# Reading a Mixed Surface: A Nanobody Against a PilZ Domain

The target was a PilZ domain-containing protein from Thiotrichaceae; PilZ domains are best known as bacterial receptors for cyclic di-GMP. The binder was a nanobody, numbered here sequentially from its first residue. Every structure and every binding outcome below was computed, not measured, and any of them could be mistaken.

Target sequence: MENEYPPRPPRKELLFYLNILDEKTHEPLGHLVNLSNEGMMIIITDKLSAFQKGQVKNVSLQLPDFDEFTKKFINLQVEIRWMKPDINPTLYRIGCYFVEINSDDLPIIKQVQDVLGF

Starting binder sequence: QVQLVESGGGLVQAGGSLRLSCAASGSISNIVLQGWYRQAPGKQRELVATISARGRTYYADSVKGRFTISRDNAKNTVYLQMNSLKPEDTAVYYCRHAQIYLYGKIEYWGQGTQVTVSS

Predicted complex (target, then binder):
Amino acid sequence: MENEYPPRPPRKELLFYLNILDEKTHEPLGHLVNLSNEGMMIIITDKLSAFQKGQVKNVSLQLPDFDEFTKKFINLQVEIRWMKPDINPTLYRIGCYFVEINSDDLPIIKQVQDVLGF
Amino acid sequence: QVQLVESGGGLVQAGGSLRLSCAASGSISNIVLQGWYRQAPGKQRELVATISARGRTYYADSVKGRFTISRDNAKNTVYLQMNSLKPEDTAVYYCRHAQIYLYGKIEYWGQGTQVTVSS
Repeated sequence: MENEYPPRPPRKELLFYLNILDEKTHEPLGHLVNLSNEGMMIIITDKLSAFQKGQVKNVSLQLPDFDEFTKKFINLQVEIRWMKPDINPTLYRIGCYFVEINSDDLPIIKQVQDVLGF
Repeated sequence: QVQLVESGGGLVQAGGSLRLSCAASGSISNIVLQGWYRQAPGKQRELVATISARGRTYYADSVKGRFTISRDNAKNTVYLQMNSLKPEDTAVYYCRHAQIYLYGKIEYWGQGTQVTVSS
């Protein structure tokens, strides 16, 4: 189905489930809150100055810890497209576009969407 | 808390069919995966088939084309139709539902139902 409406807001139970890490240092950057074939939305608690519009980052997306997923992480290169406060003022949302997706990773991205309901 | 009860196991001749049922009771909100594992004596428990919240199905290669998972949300029940059964399918079959809660997962398991396929 080609739905032009924005995805449903993530349920509270999923808000901090999957980590987004810096690919090289493995330091936490934030948590996945939405995912599409073209990009992702991350939530962070602070350090907005570490993100700049147009910046390209190499990140690792944590995958759900279920036997249906054979990998624990996939590595993605993203461009920061926007940064906005969340309705909860202690949180910020970061919108990212995938610069390039490995063809082996696209089915995994779709699988995450199916399991988590993105 | 979710409780799972399997039924439908038994003894069947090779080439035969069985249908397993897994009825869930309790809170089923945020269940993201529902399905079946099996364990033969002396082997590790292995994934057989699952269905996601959006209805996408996944099958182990060893059962693909012979087994079909389905779901009746009104009855909170997941089914495994097992056709063209082989002696290698002999195992205890476990229903497993997975839920996500904040920072982690919770998996619920049934007690298991024996499937024995004679040659």

The site poses a mixed chemical problem. Greasy and aromatic target residues (L14, Y17, F66, V115) sit among acidic ones (E13, D65, D67, E68, D114), beside a proline-rich stretch, P6 to P10. A binder must bury the first group, answer the charges of the second and find something to hold on the third. In the starting model, binder I100 packed against L14, Y17 and F66, while R96, K105 and R56 formed salt bridges with E68, D65 and D114. This design was the first baseline.

## 1. Y101→H + K105→Q

Now, when it comes to Y101→H + K105→Q, both in CDR3, predicted binding to the target got far worse. The baseline's K105 paired with target D65 and packed on F66; Y101 only brushed E13. Glutamine is uncharged, so the loss of the salt bridge probably contributed. The mutant had no reliable modelled pose, and the baseline stood.

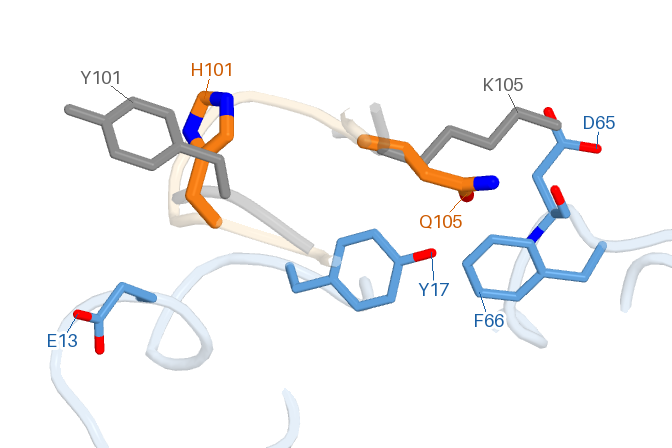
Y101→H and K105→Q laid onto the earlier design's pose, with target residues E13, Y17, D65 and F66; old side chains are gray, new ones orange and target residues blue. The close-ups each come from a single predicted structure, whose polar contacts are dashed; some don't hold up in repeat predictions, and the text doesn't count them.

## 2. L33→I + R54→I

Consider L33→I (CDR1) with R54→I (CDR2). Relative to the baseline, the binder's predicted affinity was lowered greatly. L33 had packed on target F66, E68 and V115. R54 had lain against D114 and G117, its side chain hydrogen-bonded to the backbone of F118. Isoleucine cannot make that bond, a likely part of the loss. The new pose was too uncertain to read, and neither change was kept.

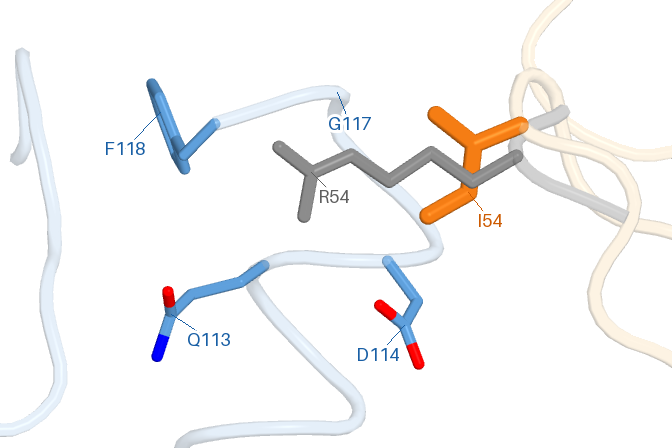
R54→I beside target residues Q113, D114, G117 and F118.

## 3. L33→I + R56→K

Carrying L33→I + R56→K, the binder was predicted to attach to the target far less firmly. R56, in CDR2, had formed a salt bridge with target D114, and L33 had covered F66, E68 and V115. Both replacements were conservative: one stayed greasy, the other stayed positive. The contacts therefore do not explain so large a drop, and no dependable pose was available to help. The baseline was unchanged.

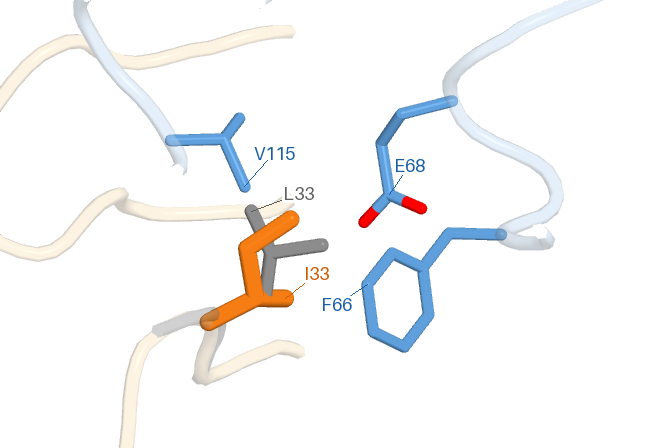
L33→I laid onto the earlier design's pose, with target residues F66, E68 and V115.

## 4. S52→G + G104→R

Introduced into the baseline, S52→G (CDR2) + G104→R (CDR3) produced a large predicted loss in binding to the target. S52 had packed on target V115, and G104 had sat near Y17 with little contact. Glycine has no side chain to offer V115, while arginine is far bulkier than glycine; either could have hurt. The model could not place this mutant convincingly, and the baseline remained.

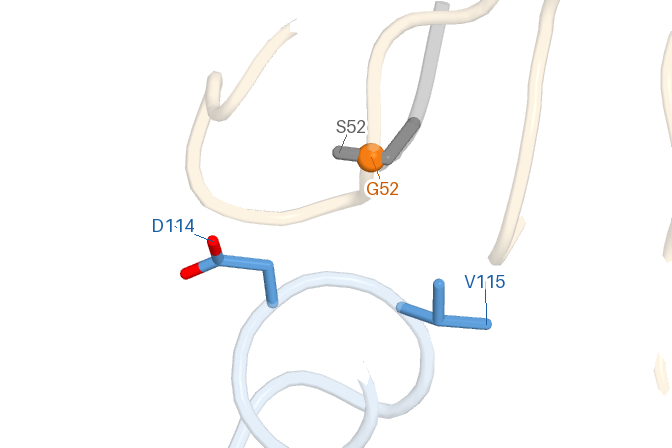
S52→G beside target residues D114 and V115.

## 5. I100→P + K105→R

Now, when it comes to I100→P + K105→R in CDR3, predicted binding got far worse. I100 had packed on target L14, Y17 and F66; K105 had paired with D65. Arginine keeps the positive charge, whereas proline is rigid and may have suited the loop poorly. That remains a guess, since the pair was tested together and its pose was unreliable. Neither change was carried forward.

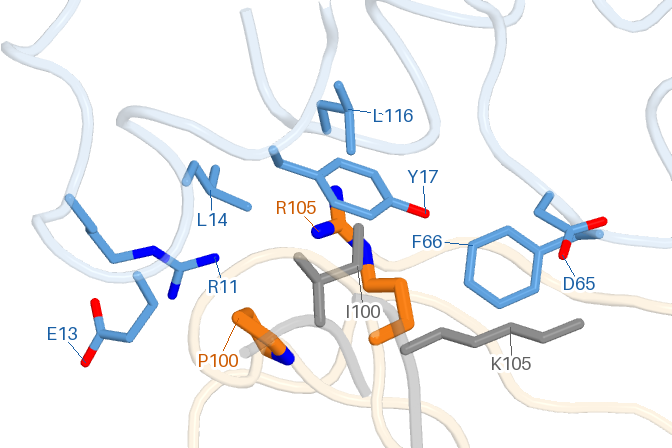
I100→P and K105→R laid onto the earlier design's pose, among target residues including L14, Y17, D65 and F66.

## 6. R96→S + Y101→N

Consider R96→S + Y101→N, again in CDR3. Relative to the baseline, predicted affinity was lowered greatly. R96 had formed a salt bridge with target E68, while Y101 had made only slight contact with E13. Serine carries no charge, so E68 probably lost its partner. The modelled complex was too doubtful to show what replaced it, and the baseline held.

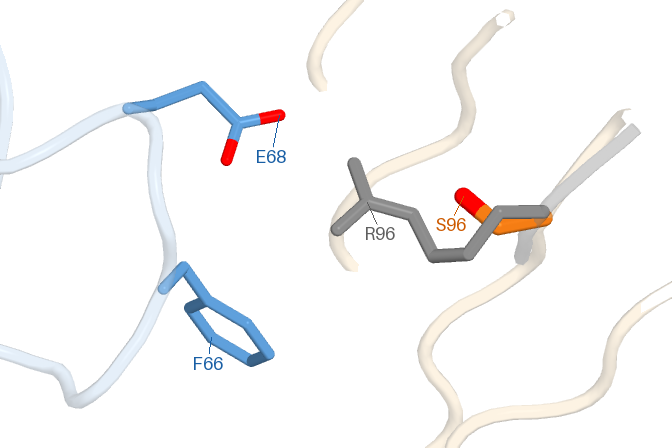
R96→S laid onto the earlier design's pose, with target residues F66 and E68.

## 7. R96→M + I100→M

Carrying R96→M + I100→M, the binder was predicted to attach far less firmly. The baseline's R96 had answered the charge of target E68, and I100 had packed on L14, Y17 and F66. Methionine is greasy, which suits the second place better than the first; the missing positive charge is the likelier problem. With no credible pose, this stayed an inference, and the baseline was kept.

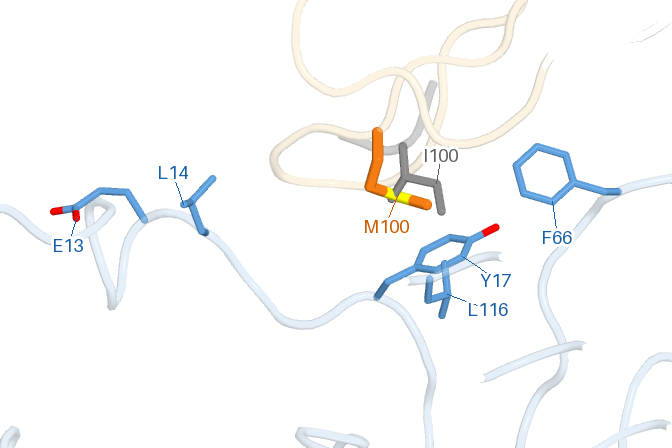
I100→M beside target residues E13, L14, Y17, F66 and L116.

## 8. R54→Y + I100→M

Introduced into the baseline, R54→Y (CDR2) + I100→M (CDR3) produced a large predicted loss in binding. R54 had touched target D114 and G117 and bonded to the backbone of F118; I100 had filled its place against L14, Y17 and F66. Tyrosine lacks arginine's charge, which may have mattered near D114. The pair cannot be separated, and its placement was not trustworthy. The baseline stood.

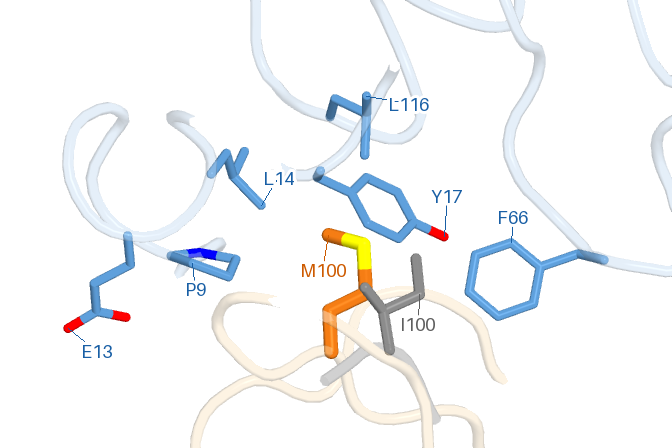
I100→M beside target residues P9, E13, L14, Y17, F66 and L116.

## 9. V32→I + S52→T

Now, when it comes to V32→I (CDR1) + S52→T (CDR2), predicted binding to the target got better. V32 had packed on target F66 and V115; I32 kept F66. S52 had packed on V115, but T52 only grazed D114 and V115. A backbone hydrogen bond between L102 and E13 also disappeared. The listed contacts thus fail to account for the gain. Both changes entered the new baseline.

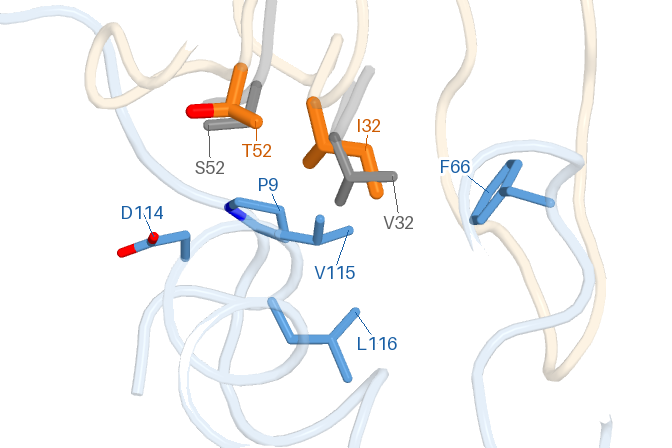
V32→I and S52→T with target residues P9, F66, D114, V115 and L116.

## 10. S29→Y + L102→G

Consider S29→Y (CDR1) + L102→G (CDR3). Relative to the new baseline, predicted affinity was lowered greatly. Neither S29 nor L102 had a steady target contact there, so no lost contact explains the result. Glycine's flexibility may have loosened CDR3, but the mutant's pose was too unsure to test the idea. Both changes were dropped.

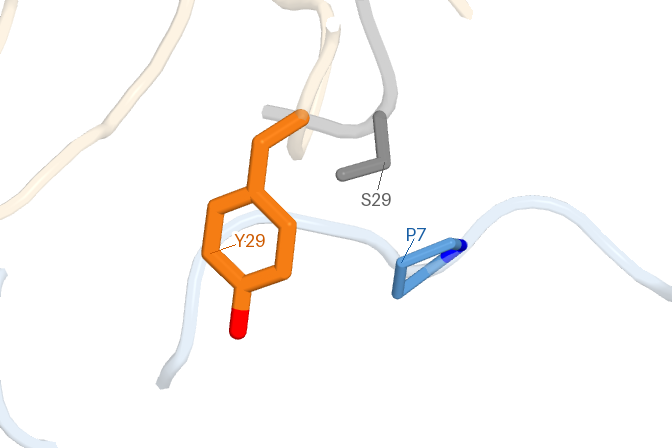
S29→Y laid onto the earlier design's pose, with target residue P7.

## 11. S29→Y + I100→L

Carrying S29→Y + I100→L, the binder was predicted to attach far less firmly. S29 had no steady partner, while I100 packed on target L14, Y17 and F66. Leucine matches isoleucine in size and greasiness, differing only in shape, so simple chemistry does not explain the scale of the loss. No firm pose emerged, and the baseline did not move.

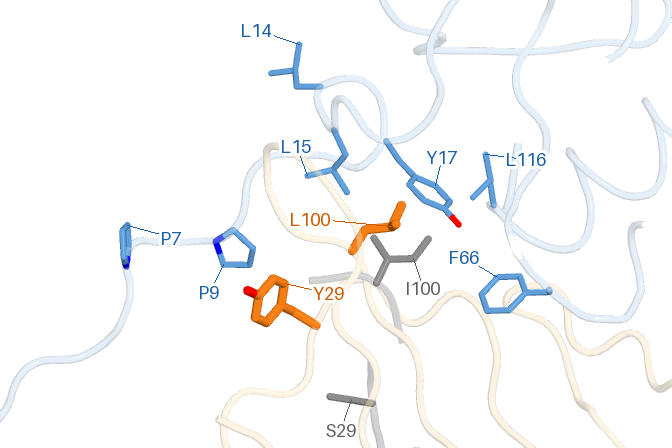
S29→Y and I100→L among target residues including P7, L14, Y17 and F66.

## 12. R56→K + I100→D

Introduced into the baseline, R56→K (CDR2) + I100→D (CDR3) produced a large predicted loss in binding. R56 still paired with target D114, and lysine could in principle do the same. Aspartate, however, would put a negative charge where I100 had met L14, Y17 and F66, a probable cause of trouble. The model gave no settled arrangement, and the baseline was retained.

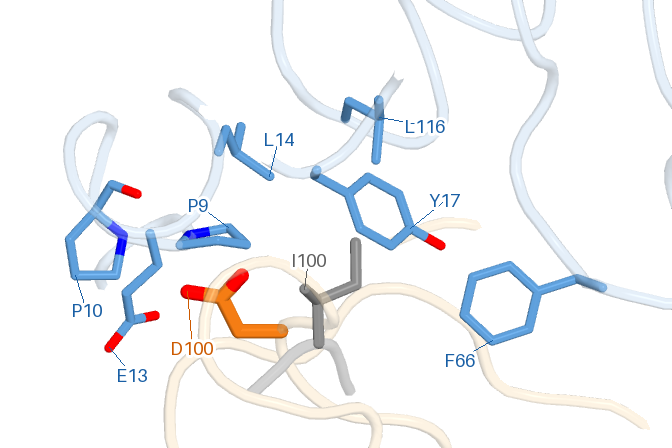
I100→D laid onto the earlier design's pose, among target residues including E13, L14, Y17 and F66.

## 13. S29→Y + R56→S

Now, when it comes to S29→Y (CDR1) + R56→S (CDR2), predicted binding got better. Y29 packed on target P7, where S29 had held nothing steadily. S56 gave up the salt bridge with D114 but kept a hydrogen bond to it. An aromatic ring against proline is a plausible source of the gain, though the two changes were not separated. Both joined the baseline.

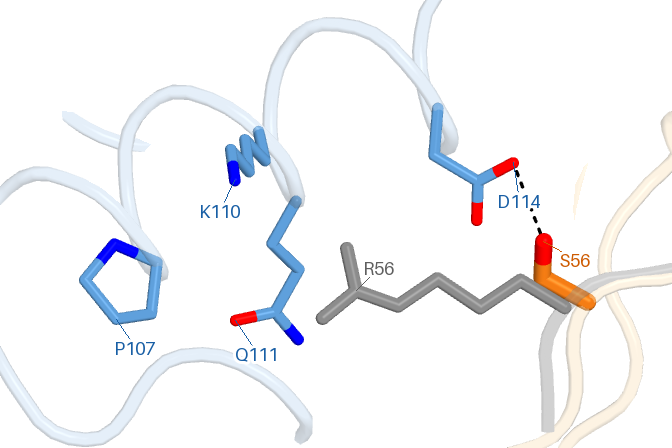
R56→S with target residues P107, K110, Q111 and D114.

## 14. T52→A + E107→I

Consider T52→A (CDR2) + E107→I (CDR3). Relative to the baseline, predicted affinity was lowered. T52 had by now formed a hydrogen bond with target D114; A52 packed on D114 and V115 without one. I107 gained packing on F66, yet Y58 lost its contacts with Q111 and D114. Fewer polar links to D114's side may explain the loss. The baseline kept T52 and E107.

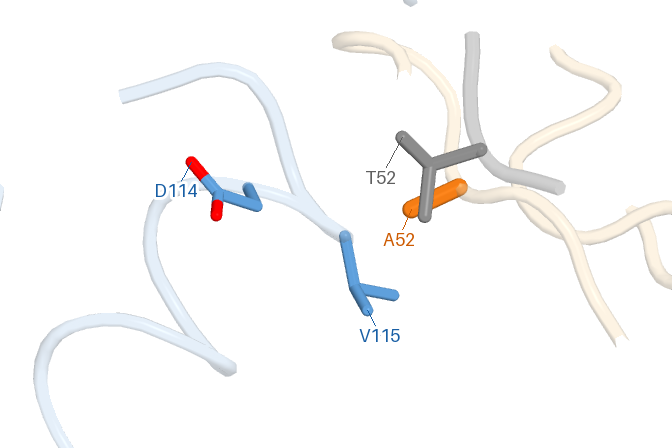
T52→A beside target residues D114 and V115.

## 15. I32→Y + L33→K

Carrying I32→Y + L33→K, neighbours in CDR1, the binder was predicted to attach far less firmly. I32 had packed on target P9 and F66, and L33 on F66 and V115. Lysine's charge is a poor match for F66 and V115, a likely cost, though tyrosine's extra bulk could also have contributed. The pose was not dependable, and the baseline persisted.

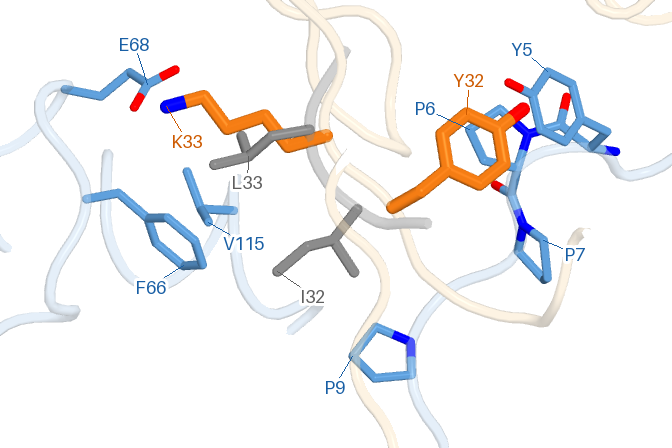
I32→Y and L33→K laid onto the earlier design's pose, among target residues including P9, F66, E68 and V115.

## 16. N30→G + A53→S

Introduced into the baseline, N30→G (CDR1) + A53→S (CDR2) produced a predicted gain in binding. N30 had only skimmed target P7 to P10; G30 formed a backbone-to-backbone hydrogen bond with P7. A53 had packed on P6; S53 bonded to the backbones of Y5 and P6. R54 also gained a salt bridge with E4. These added polar links plausibly helped, and both changes were carried forward.

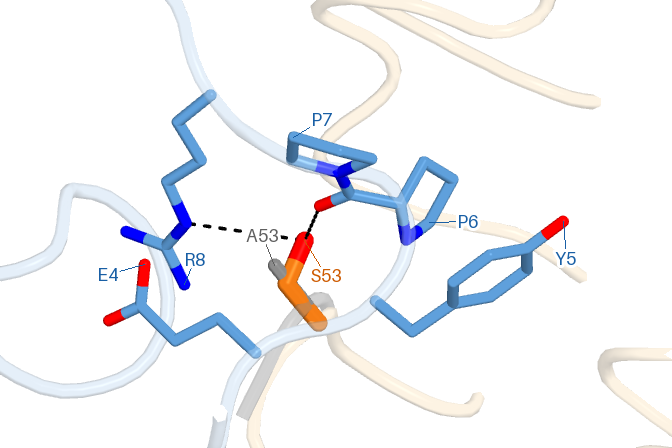
A53→S with target residues E4, Y5, P6, P7 and R8.

## 17. Y58→L + I100→L

Now, when it comes to Y58→L (CDR2) + I100→L (CDR3), predicted binding got worse. Y58 had packed on target Q111 and hydrogen-bonded to D114; L58 barely met Q111 and E68. L100 kept F66 but lost L14 and Y17. The whole pose shifted, and Y29 left P7. Leucine cannot replace tyrosine's hydrogen bond, a probable part of the loss. The baseline was unaltered.

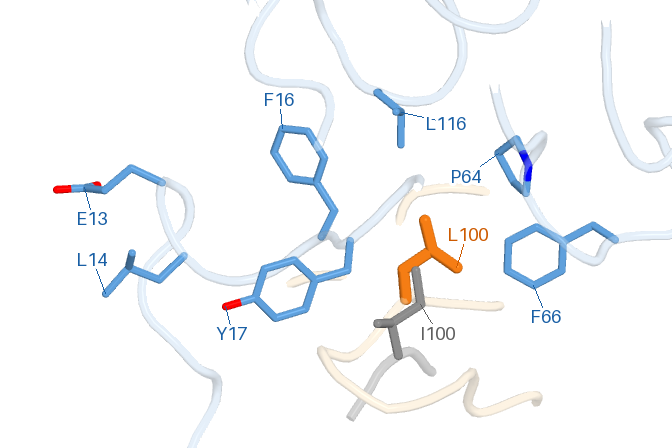
I100→L among target residues E13, L14, F16, Y17, P64, F66 and L116.

## 18. Y103→K + E107→L

Consider Y103→K + E107→L in CDR3. Relative to the baseline, predicted affinity was lowered. Y103 had packed on target E13, L14, L15 and F16; K103 kept only F16. L107, like E107, made little contact with F66. Hydrogen bonds from G30 to P7 and from T52 to D114 vanished too. Losing an aromatic ring beside greasy residues probably mattered. Neither change was adopted.

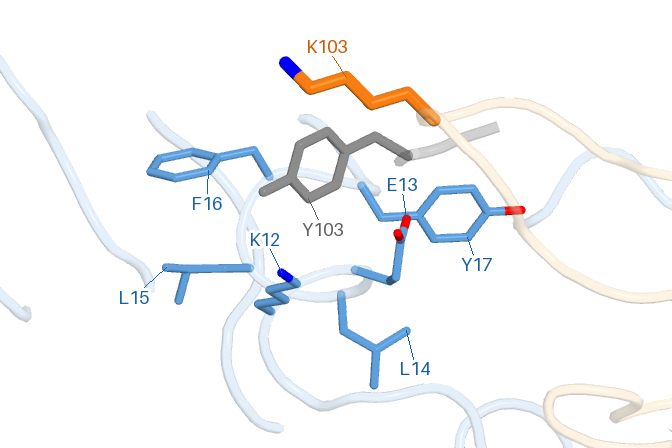
Y103→K with target residues K12, E13, L14, L15, F16 and Y17.

The overall best was therefore the mutant of section 16, predicted to bind far better than the starting design. It carried S29→Y, N30→G, V32→I, S52→T, A53→S and R56→S.

Final binder sequence: QVQLVESGGGLVQAGGSLRLSCAASGSIYGIILQGWYRQAPGKQRELVATITSRGSTYYADSVKGRFTISRDNAKNTVYLQMNSLKPEDTAVYYCRHAQIYLYGKIEYWGQGTQVTVSS

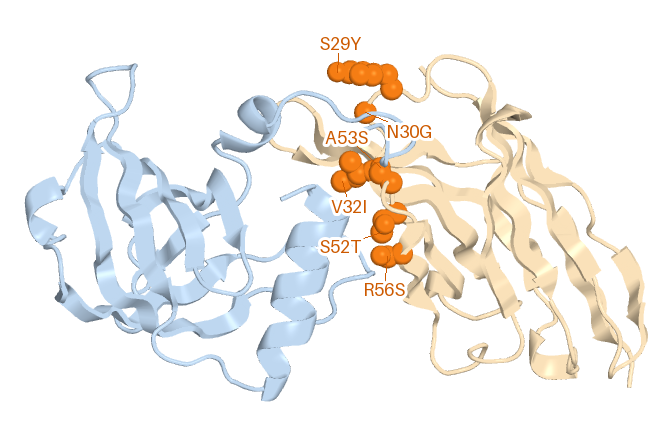
The whole final complex, with the target in pale blue, the binder in pale orange and the side chains that differ from the start as orange spheres.

## What this target wants from a binder

The predictions favor a greasy centre. I100 meets target L14, Y17 and F66, and proline, methionine, leucine and aspartate all accompanied losses there. L33 covers F66 and V115; isoleucine and lysine fared no better. I32 and Y103 complete this surface, with the aromatic ring favored at 103. All these replacements came in pairs, so each lesson is provisional.

Around the centre, the acidic residues call for matched partners: R96 for E68 and K105 for D65. Even arginine at 105 accompanied a loss, so charge alone may not suffice. D114 appears content with hydrogen bonds from T52, S56 and Y58. Serine at 56 appeared in a gain, lysine there only in losses.

The proline-rich edge favors Y29 against P7, G30 bonded to P7, and S53 bonded to Y5 and P6. Y29 also appeared in two failed pairs, so it does not rescue a poor partner. R54 is worth keeping for its links to E4 and the end of the chain.

What the predictions advise against is removing charge opposite E68 or D65, placing charge against F66, and disturbing I100.